# Side-chain changes in a nanobody against an archaeal editing domain

The target is an archaeal protein containing a threonyl-tRNA synthetase editing domain.

Target sequence: MKMLLVHCDYFSYLTTQRTKVAEEIASGCKSCAIKDALVIFVTAEKYDAENPSKVVGKGIEEIISKAKQLGVKNLVIFPFVHLSEQVSDSDVAMGIMEELHERLRSLGYSVDKAPFGWEKVFSLTSKGHPLAESSRTIRP

Starting nanobody, numbered sequentially along the chain: EVQLVESGGGLVQAGESLRLSCAASGSTSNILQSGWYRQPPGKQREGVAAITANGVTLYAESVKGRFAISKANAKNTVYLQMNSLRPEDTAVYYCKVLTPSGSYWGQGTQVTVSS

Structure prediction before any mutation:
Amino acid sequence: MKMLLVHCDYFSYLTTQRTKVAEEIASGCKSCAIKDALVIFVTAEKYDAENPSKVVGKGIEEIISKAKQLGVKNLVIFPFVHLSEQVSDSDVAMGIMEELHERLRSLGYSVDKAPFGWEKVFSLTSKGHPLAESSRTIRP
Amino acid sequence: EVQLVESGGGLVQAGESLRLSCAASGSTSNILQSGWYRQPPGKQREGVAAITANGVTLYAESVKGRFAISKANAKNTVYLQMNSLRPEDTAVYYCKVLTPSGSYWGQGTQVTVSS
Repeated sequence: MKMLLVHCDYFSYLTTQRTKVAEEIASGCKSCAIKDALVIFVTAEKYDAENPSKVVGKGIEEIISKAKQLGVKNLVIFPFVHLSEQVSDSDVAMGIMEELHERLRSLGYSVDKAPFGWEKVFSLTSKGHPLAESSRTIRP
Repeated sequence: EVQLVESGGGLVQAGESLRLSCAASGSTSNILQSGWYRQPPGKQREGVAAITANGVTLYAESVKGRFAISKANAKNTVYLQMNSLRPEDTAVYYCKVLTPSGSYWGQGTQVTVSS
């Protein structure tokens, strides 16, 4: 699993069109507008299918470590297949995104999960400090 | 609570322009994002454009460079300027606002573009 973490001054998106693998969402559309957020762009990889829960557990540790370092309570999980050429099957990716969402919420964070399999237009303003942007590669 | 009233829909020829308006009333001080969605005949609703409280604009690729979203905060009104209209832009257009308590929708306005 690969993650790009961006501490944003502002982040927003809206869904535009569904794909064949789109998850069902209420009303057929979703949008987000949030200030002072840690946005996590997530690519589930083929290797993650070996032990998805272990990959999620390691991912949670990295996310909460960064969130605590930055003092951020607002999180966005953003499915983003472009961090790897070794992308997982969609069911594995959806499961990882859902487990990340559920577990981070249970830890007391405000978490938005962008819909999997939807085309989305987004805008971000990075905070631009030395810790604002980081990446992680996580293996089972 | 927010009430939305859309106007400016109609029948036009391809290449013509329309301006949609969405007037918001009620508890409008906490609007995070205002936007336009459309539902083409026999298709699902799709996002067209949005504007955030701080003025950031977002556009679907299919309308970029042809449509412009704007707001008049003093009037609590959001506009969609639709230029160079195509038959593919034919849809019911819905105004949407996002608040901390949830989303609110207008009733929709029909836009029909004939070739």

All structures and outcomes here are computed predictions, and none has been checked by experiment.

## Trial 1

Val56Pro/Leu58Gln/Tyr59His/Leu98Ile is predicted to be very harmful, and no reliable binding pose emerges. In the starting binder, CDR2 residue Leu58 lies against target Ser12, Tyr13, Val121, Phe122 and Ser123, while CDR3 residue Leu98 rests on target Cys32. Polar glutamine may suit the partly hydrophobic patch at 58 poorly, but any of the mutations could be responsible. The start remains the running best.

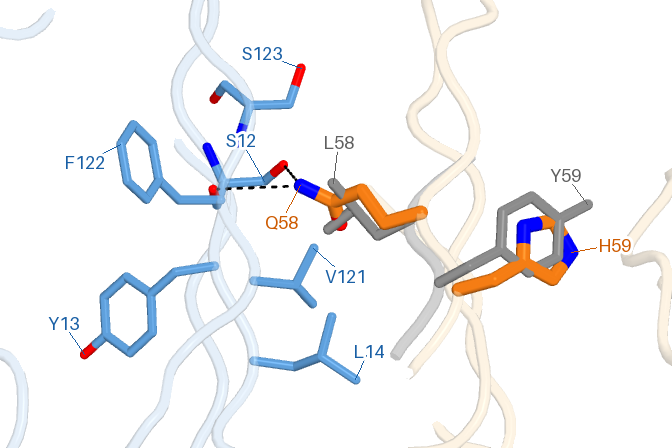
Leu58Gln and Tyr59His near target Ser12, Val121 and Phe122, with old side chains in gray, new ones in orange and target residues in blue. Here and below, any dashes link polar atoms that lie close in one sampled model; the discussion ignores those that don't recur across predictions.

## Trial 2

Ala53Ser/Asn54Asp/Tyr59Ile/Lys96Ile is predicted to boost binding. In CDR2, Asn54 lay against target Tyr10, whereas the negatively charged Asp54 forms a salt bridge with target Lys35. Positions 53 and 59 stay marginal. Hydrogen bonds from binder Lys96 and Gln33 to target Ser31 disappear, and framework Tyr37 gains one to target Thr15. The charge pair is a plausible contributor, though it is not tested alone. All four mutations carry forward.

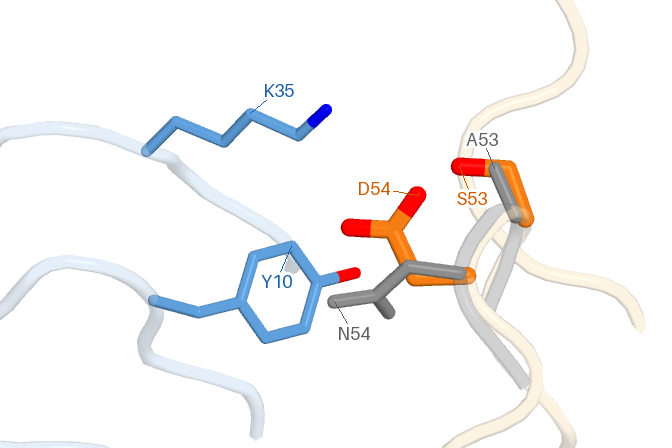
Asn54Asp and Ala53Ser beside target Tyr10 and Lys35.

## Trial 3

Gln33Tyr, in CDR1, is predicted to be helpful and joins the running best. Glutamine rested on target Ala33; tyrosine keeps that contact and also packs against and hydrogen-bonds to target Ser31. Nearby, binder Leu32 gains a backbone hydrogen bond to target Tyr10 and contact with Lys35, although some framework bonds to target Thr15 and Thr16 are lost. The larger side chain may seat CDR1 better against these strands.

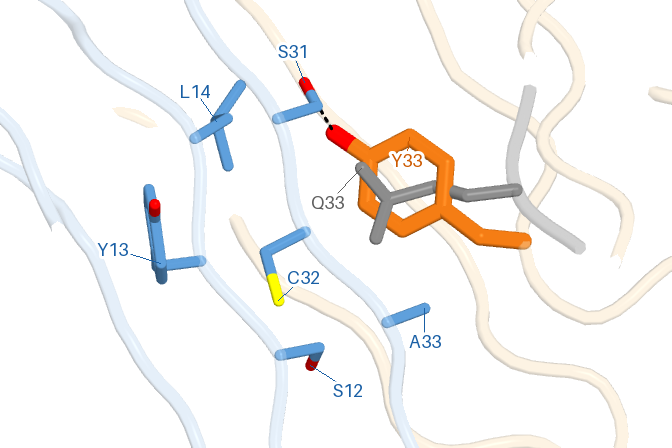
Gln33Tyr with target Ser31, Cys32 and Ala33.

## Trial 4

With Thr52Asn/Val56Thr/Ser103Asp, the model predicts a boost in binding. Asn52 keeps threonine's contact with target Tyr10 and adds a hydrogen bond to Ser12, while neighbouring binder Ser53 gains a backbone hydrogen bond to Tyr10. Position 56 still only grazes target Ser123, and 103 makes no lasting contact. The longer reach of asparagine's amide is a likely explanation, though not an isolated one. This becomes the running best.

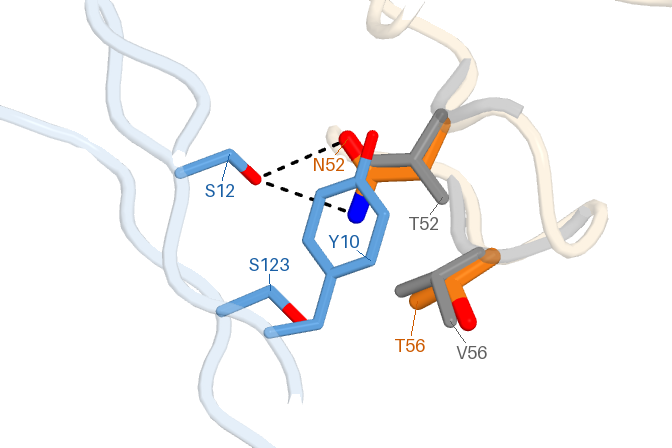
Thr52Asn and Val56Thr near target Tyr10, Ser12 and Ser123.

## Trial 5

Ser53Asp/Thr56Gly/Leu58Ile/Ile96Lys is predicted to diminish binding sharply and is dropped. Beforehand, binder Ser53 hydrogen-bonds to target Tyr10, and Leu58 covers target Leu14 and Val121 through Ser123. The variant has no dependable pose to compare. Isoleucine branches closer to the backbone than leucine and may fit differently, but the added charges or the flexible glycine could also matter.

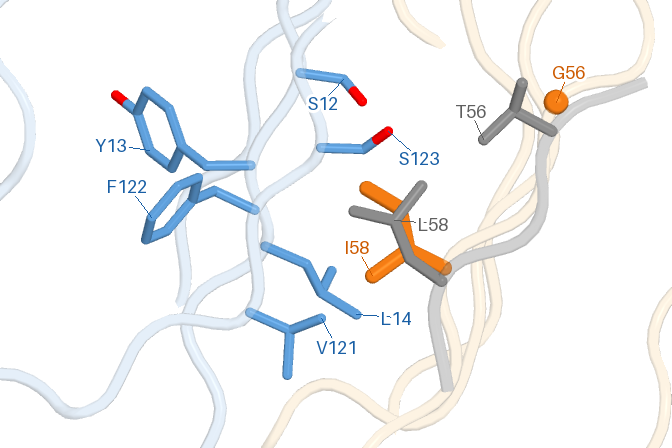
Leu58Ile and Thr56Gly near target Leu14, Val121, Phe122 and Ser123.

## Trial 6

Leu32Ile/Leu58Tyr is predicted to be severely harmful, leaving the running best unchanged. The binder's Leu32 had rested on target Ala33 and Lys35, and its Leu58 on the patch around target Phe122. The model cannot place the variant with confidence. A bulky ring at 58 or altered branching at 32 could each disturb the fit.

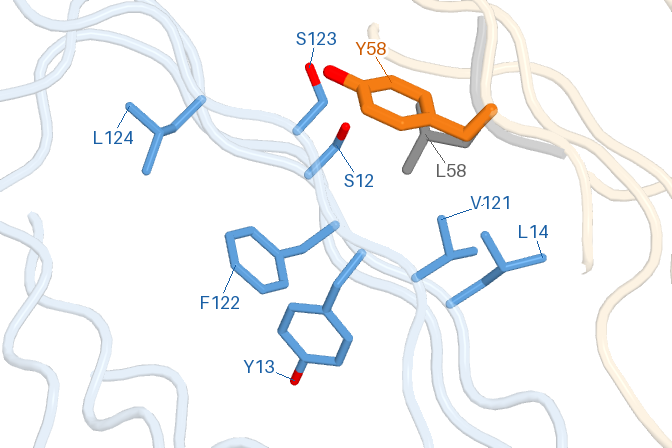
Leu58Tyr laid onto the earlier design's pose, near target Leu14 and Val121 through Leu124.

## Trial 7

On its own, Thr56Leu is predicted to diminish binding greatly and is not kept. Threonine only brushed target Ser123, and leucine only brushes Thr125. Yet elsewhere in CDR2, Asn52 loses its hydrogen bond to target Ser12, and Ser53 loses its bonding to Tyr10. The larger side chain appears to shift the loop, so even a residue with little direct contact can matter.

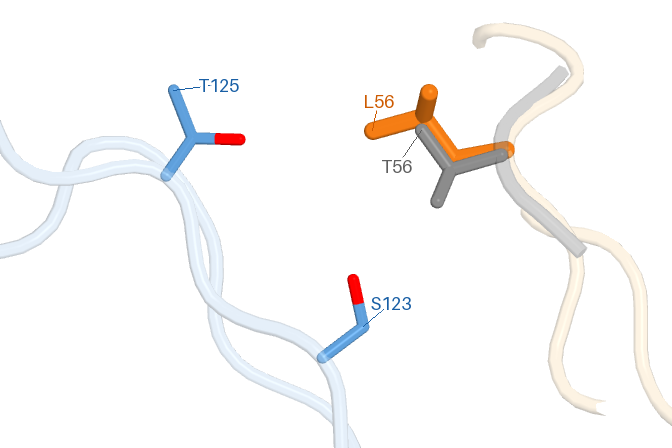
Thr56Leu beside target Ser123 and Thr125.

## Trial 8

Ser53Ala is predicted to be harmless, with no clear gain, so the running best keeps serine. Alanine gives up the hydrogen bonding to target Tyr10 and hardly contacts it. Those bonds apparently contribute little, and their loss alone is unlikely to explain trial 7.

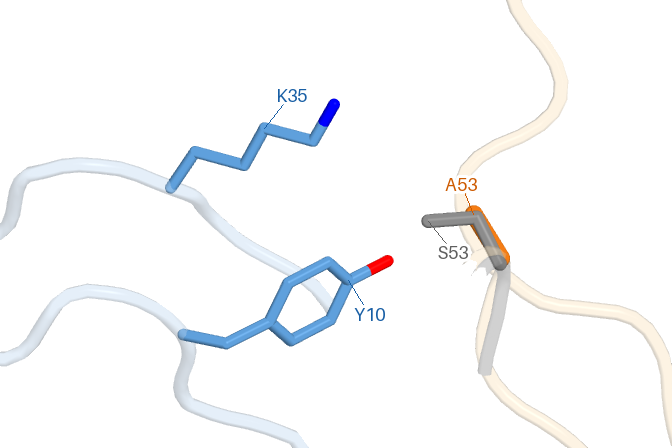
Ser53Ala beside target Tyr10 and Lys35.

## Trial 9

For Leu32His/Leu58Phe/Ile96Leu, the prediction is greatly diminished binding, with no trustworthy pose. Rings replace the binder leucines that lay against target Ala33 and Lys35 and around Phe122, while Ile96 had only skimmed target Ser31. Phenylalanine preserves hydrophobicity at 58 but may have the wrong shape; its effect cannot be separated from the others. The set is discarded.

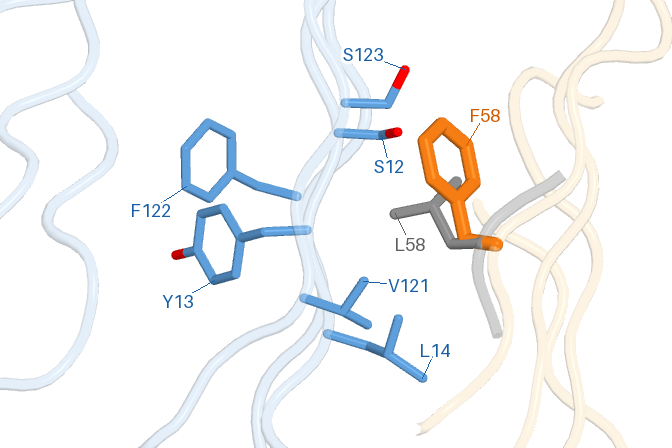
Leu58Phe laid onto the earlier design's pose, near target Leu14, Val121 and Phe122.

## Trial 10

Leu32Glu/Ser53Thr/Asp54Glu/Leu58Ile is predicted to be strongly harmful and is set aside. Glutamate at 32 might seem a natural partner for target Lys35, but it replaces a nonpolar side chain that also covers target Ala33. Binder Asp54 is by now marginal, and Leu58 is again disturbed. With no convincing pose, the cause remains unresolved.

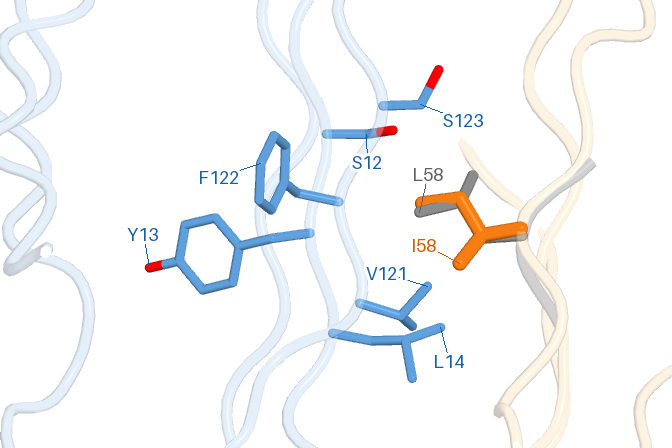
Leu58Ile near target Leu14, Val121, Phe122 and Ser123.

## Trial 11

Leu58Val alone is predicted to diminish binding substantially, so leucine stays. Valine touches the same target residues, Leu14, Val121, Phe122 and Ser123, while binder Ser53 loses its hydrogen bonding to target Tyr10. Given trial 8, these contacts do not explain so large a drop. The shorter, beta-branched side chain may fill the site less well, consistent with the losses in every variant that replaces Leu58.

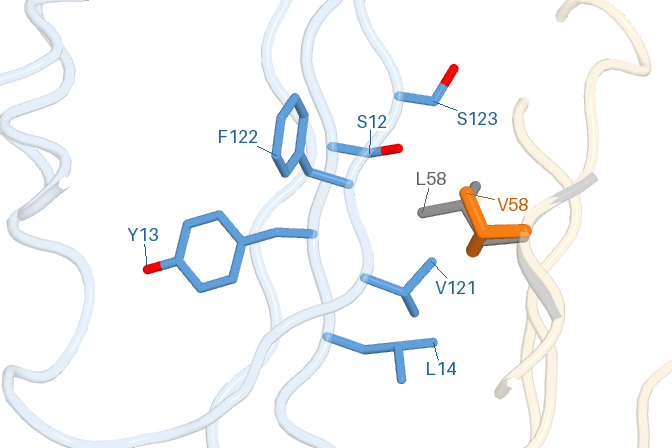
Leu58Val against target Leu14, Val121, Phe122 and Ser123.

## Trial 12

The single CDR3 mutation Leu98Tyr is predicted to be very harmful and is not adopted. Leucine spans target Ser31, Cys32 and Ala33, whereas tyrosine contacts only Cys32 and Ala33. A flat, rigid ring may follow this stretch of strand less closely, although that modest change in contacts hardly accounts for the size of the effect.

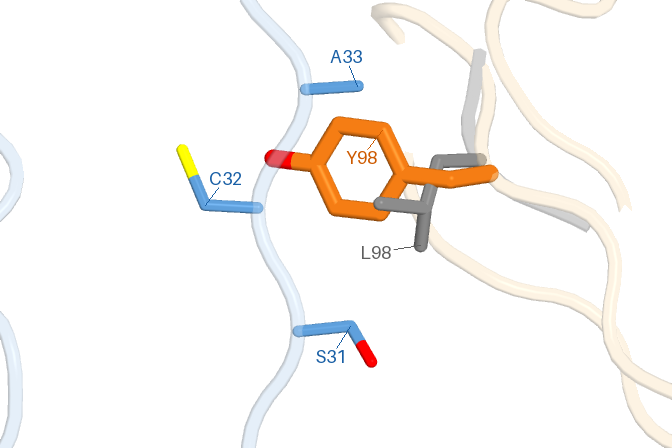
Leu98Tyr against target Ser31, Cys32 and Ala33.

## Trial 13

Tyr33Leu/Ser53Phe is predicted to boost binding and gives a new running best. Leu33 retains contact with target Ala33 but gives up tyrosine's contacts with Ser12 and Ser31. Phe53 trades serine's hydrogen bonding for packing against target Tyr10 and Lys35, and binder Asn52 gains a hydrogen bond to Tyr10. An aromatic ring suits both a tyrosine face and lysine's hydrocarbon stem, which may outweigh the losses at 33, though neither mutation is tested separately.

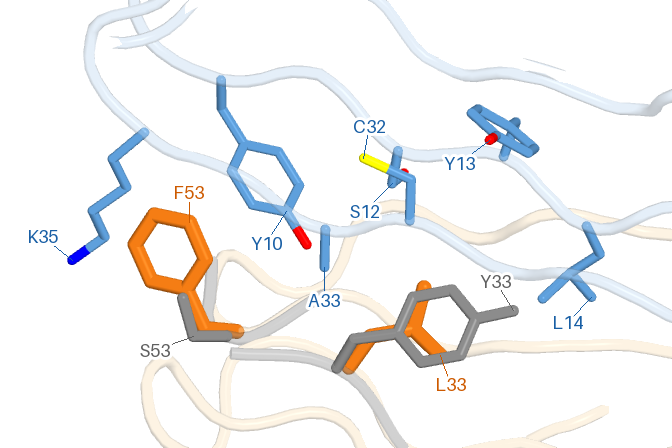
Tyr33Leu and Ser53Phe near target Tyr10, Ala33 and Lys35.

## Trial 14

Asn52Val is predicted to be harmful, and asparagine is retained. Its hydrogen bonds to target Tyr10 and Ser12 vanish, as does its packing on Tyr10, leaving valine just brushing Ser12. Binder Leu32 also loses its backbone bond to Tyr10. Together with trial 4, this suggests that the site favors a polar group able to reach both target residues.

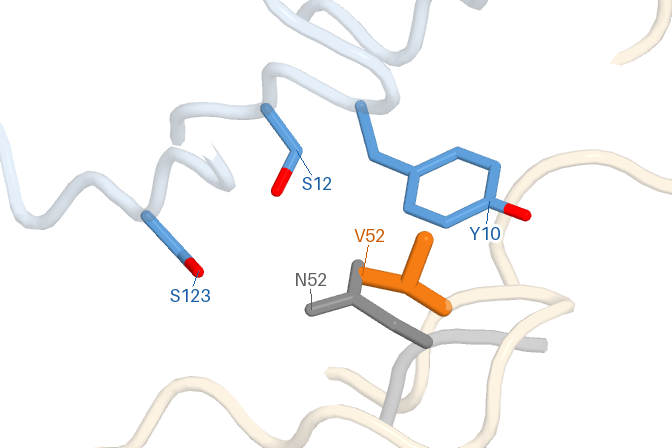
Asn52Val beside target Tyr10 and Ser12.

## Trial 15

Leu32Ile/Leu33Glu/Thr56Ser/Leu98Phe is predicted to diminish binding drastically, and the running best stands. Binder leucines 32, 33 and 98 all converged on target Ala33; the variant finds no reliable pose. A charge against this nonpolar spot could be costly, and the ring at 98 echoes trial 12, but no single mutation can be blamed.

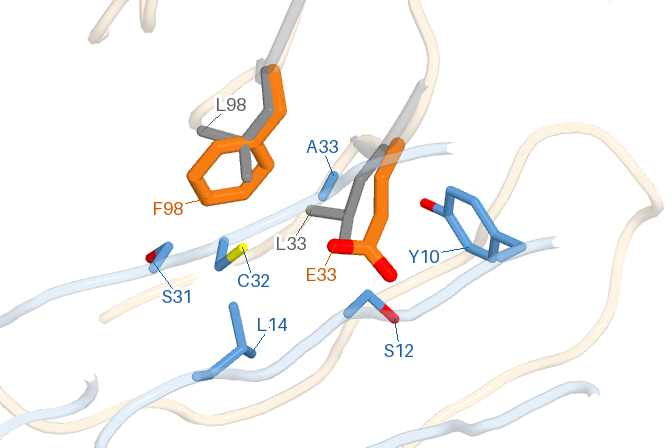
Leu33Glu and Leu98Phe laid onto the earlier design's pose, near target Ser31, Cys32 and Ala33.

## Trial 16

A very harmful effect is predicted for Ala50Thr/Asn52Pro/Leu58Val/Leu98Ala, which yields no credible pose and is dropped. Threonine adds bulk where binder Ala50 met target Leu14, proline cannot reproduce Asn52's hydrogen bonds, and both leucines shrink. Leu58Val was already costly alone, so the other mutations' effects remain uncertain.

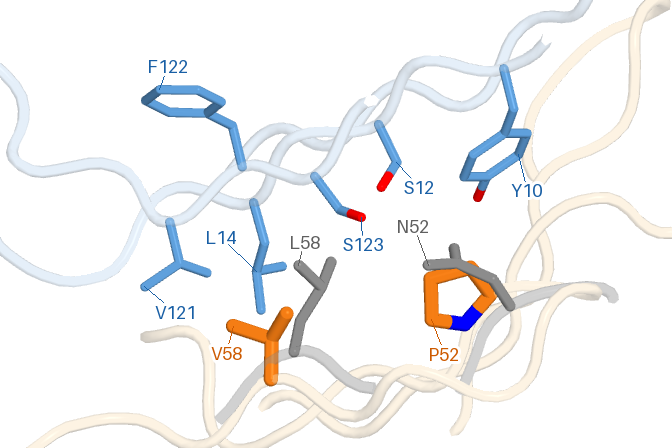
Leu58Val and Asn52Pro near target Tyr10, Ser12, Val121 and Phe122.

## What the target wants from a binder

The best design comes from trial 13 and carries Gln33Leu/Thr52Asn/Ala53Phe/Asn54Asp/Val56Thr/Tyr59Ile/Lys96Ile/Ser103Asp. It is predicted to bind far better than the start, with a confidently modelled interface.

Final sequence: EVQLVESGGGLVQAGESLRLSCAASGSTSNILLSGWYRQPPGKQREGVAAINFDGTTLIAESVKGRFAISKANAKNTVYLQMNSLRPEDTAVYYCIVLTPSGDYWGQGTQVTVSS

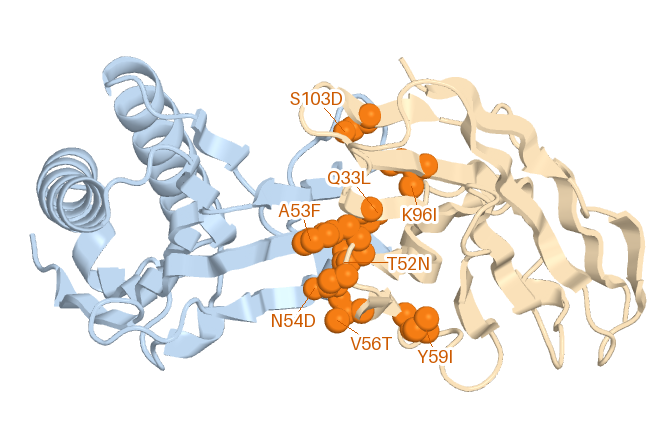
The final complex, with the target pale blue, the binder pale orange and side chains that differ from the start as orange spheres.

The predictions favor leucine at binder position 58, against target Val121 through Ser123, and at 98, across target Ser31 through Ala33. Around target Tyr10, they favor a hydrogen-bonding asparagine at 52 that also reaches Ser12. The best design adds an aromatic ring at 53, against Tyr10 and Lys35, and leucines at 32 and 33 over target Ala33, though their individual contributions are unresolved. The early salt bridge from Asp54 does not persist.

The framework also carries the modelled interface, although these positions are never varied. Binder Tyr37 packs against target Leu14 and Cys29 and hydrogen-bonds to Thr15, Lys30 and Ser31. Binder Gly47 pairs with the backbone of target Thr15, Gln44 rests on target Trp118, and Arg45 and Trp105 meet target Cys29.

The clearest changes to avoid are valine at 52 or 58, leucine at 56 and tyrosine at 98. Other replacements of Leu32, Leu58 and Leu98 fare badly too, but only in combinations. Overall, the predictions favor matching side-chain shape and polarity to each site over simply adding hydrophobic bulk.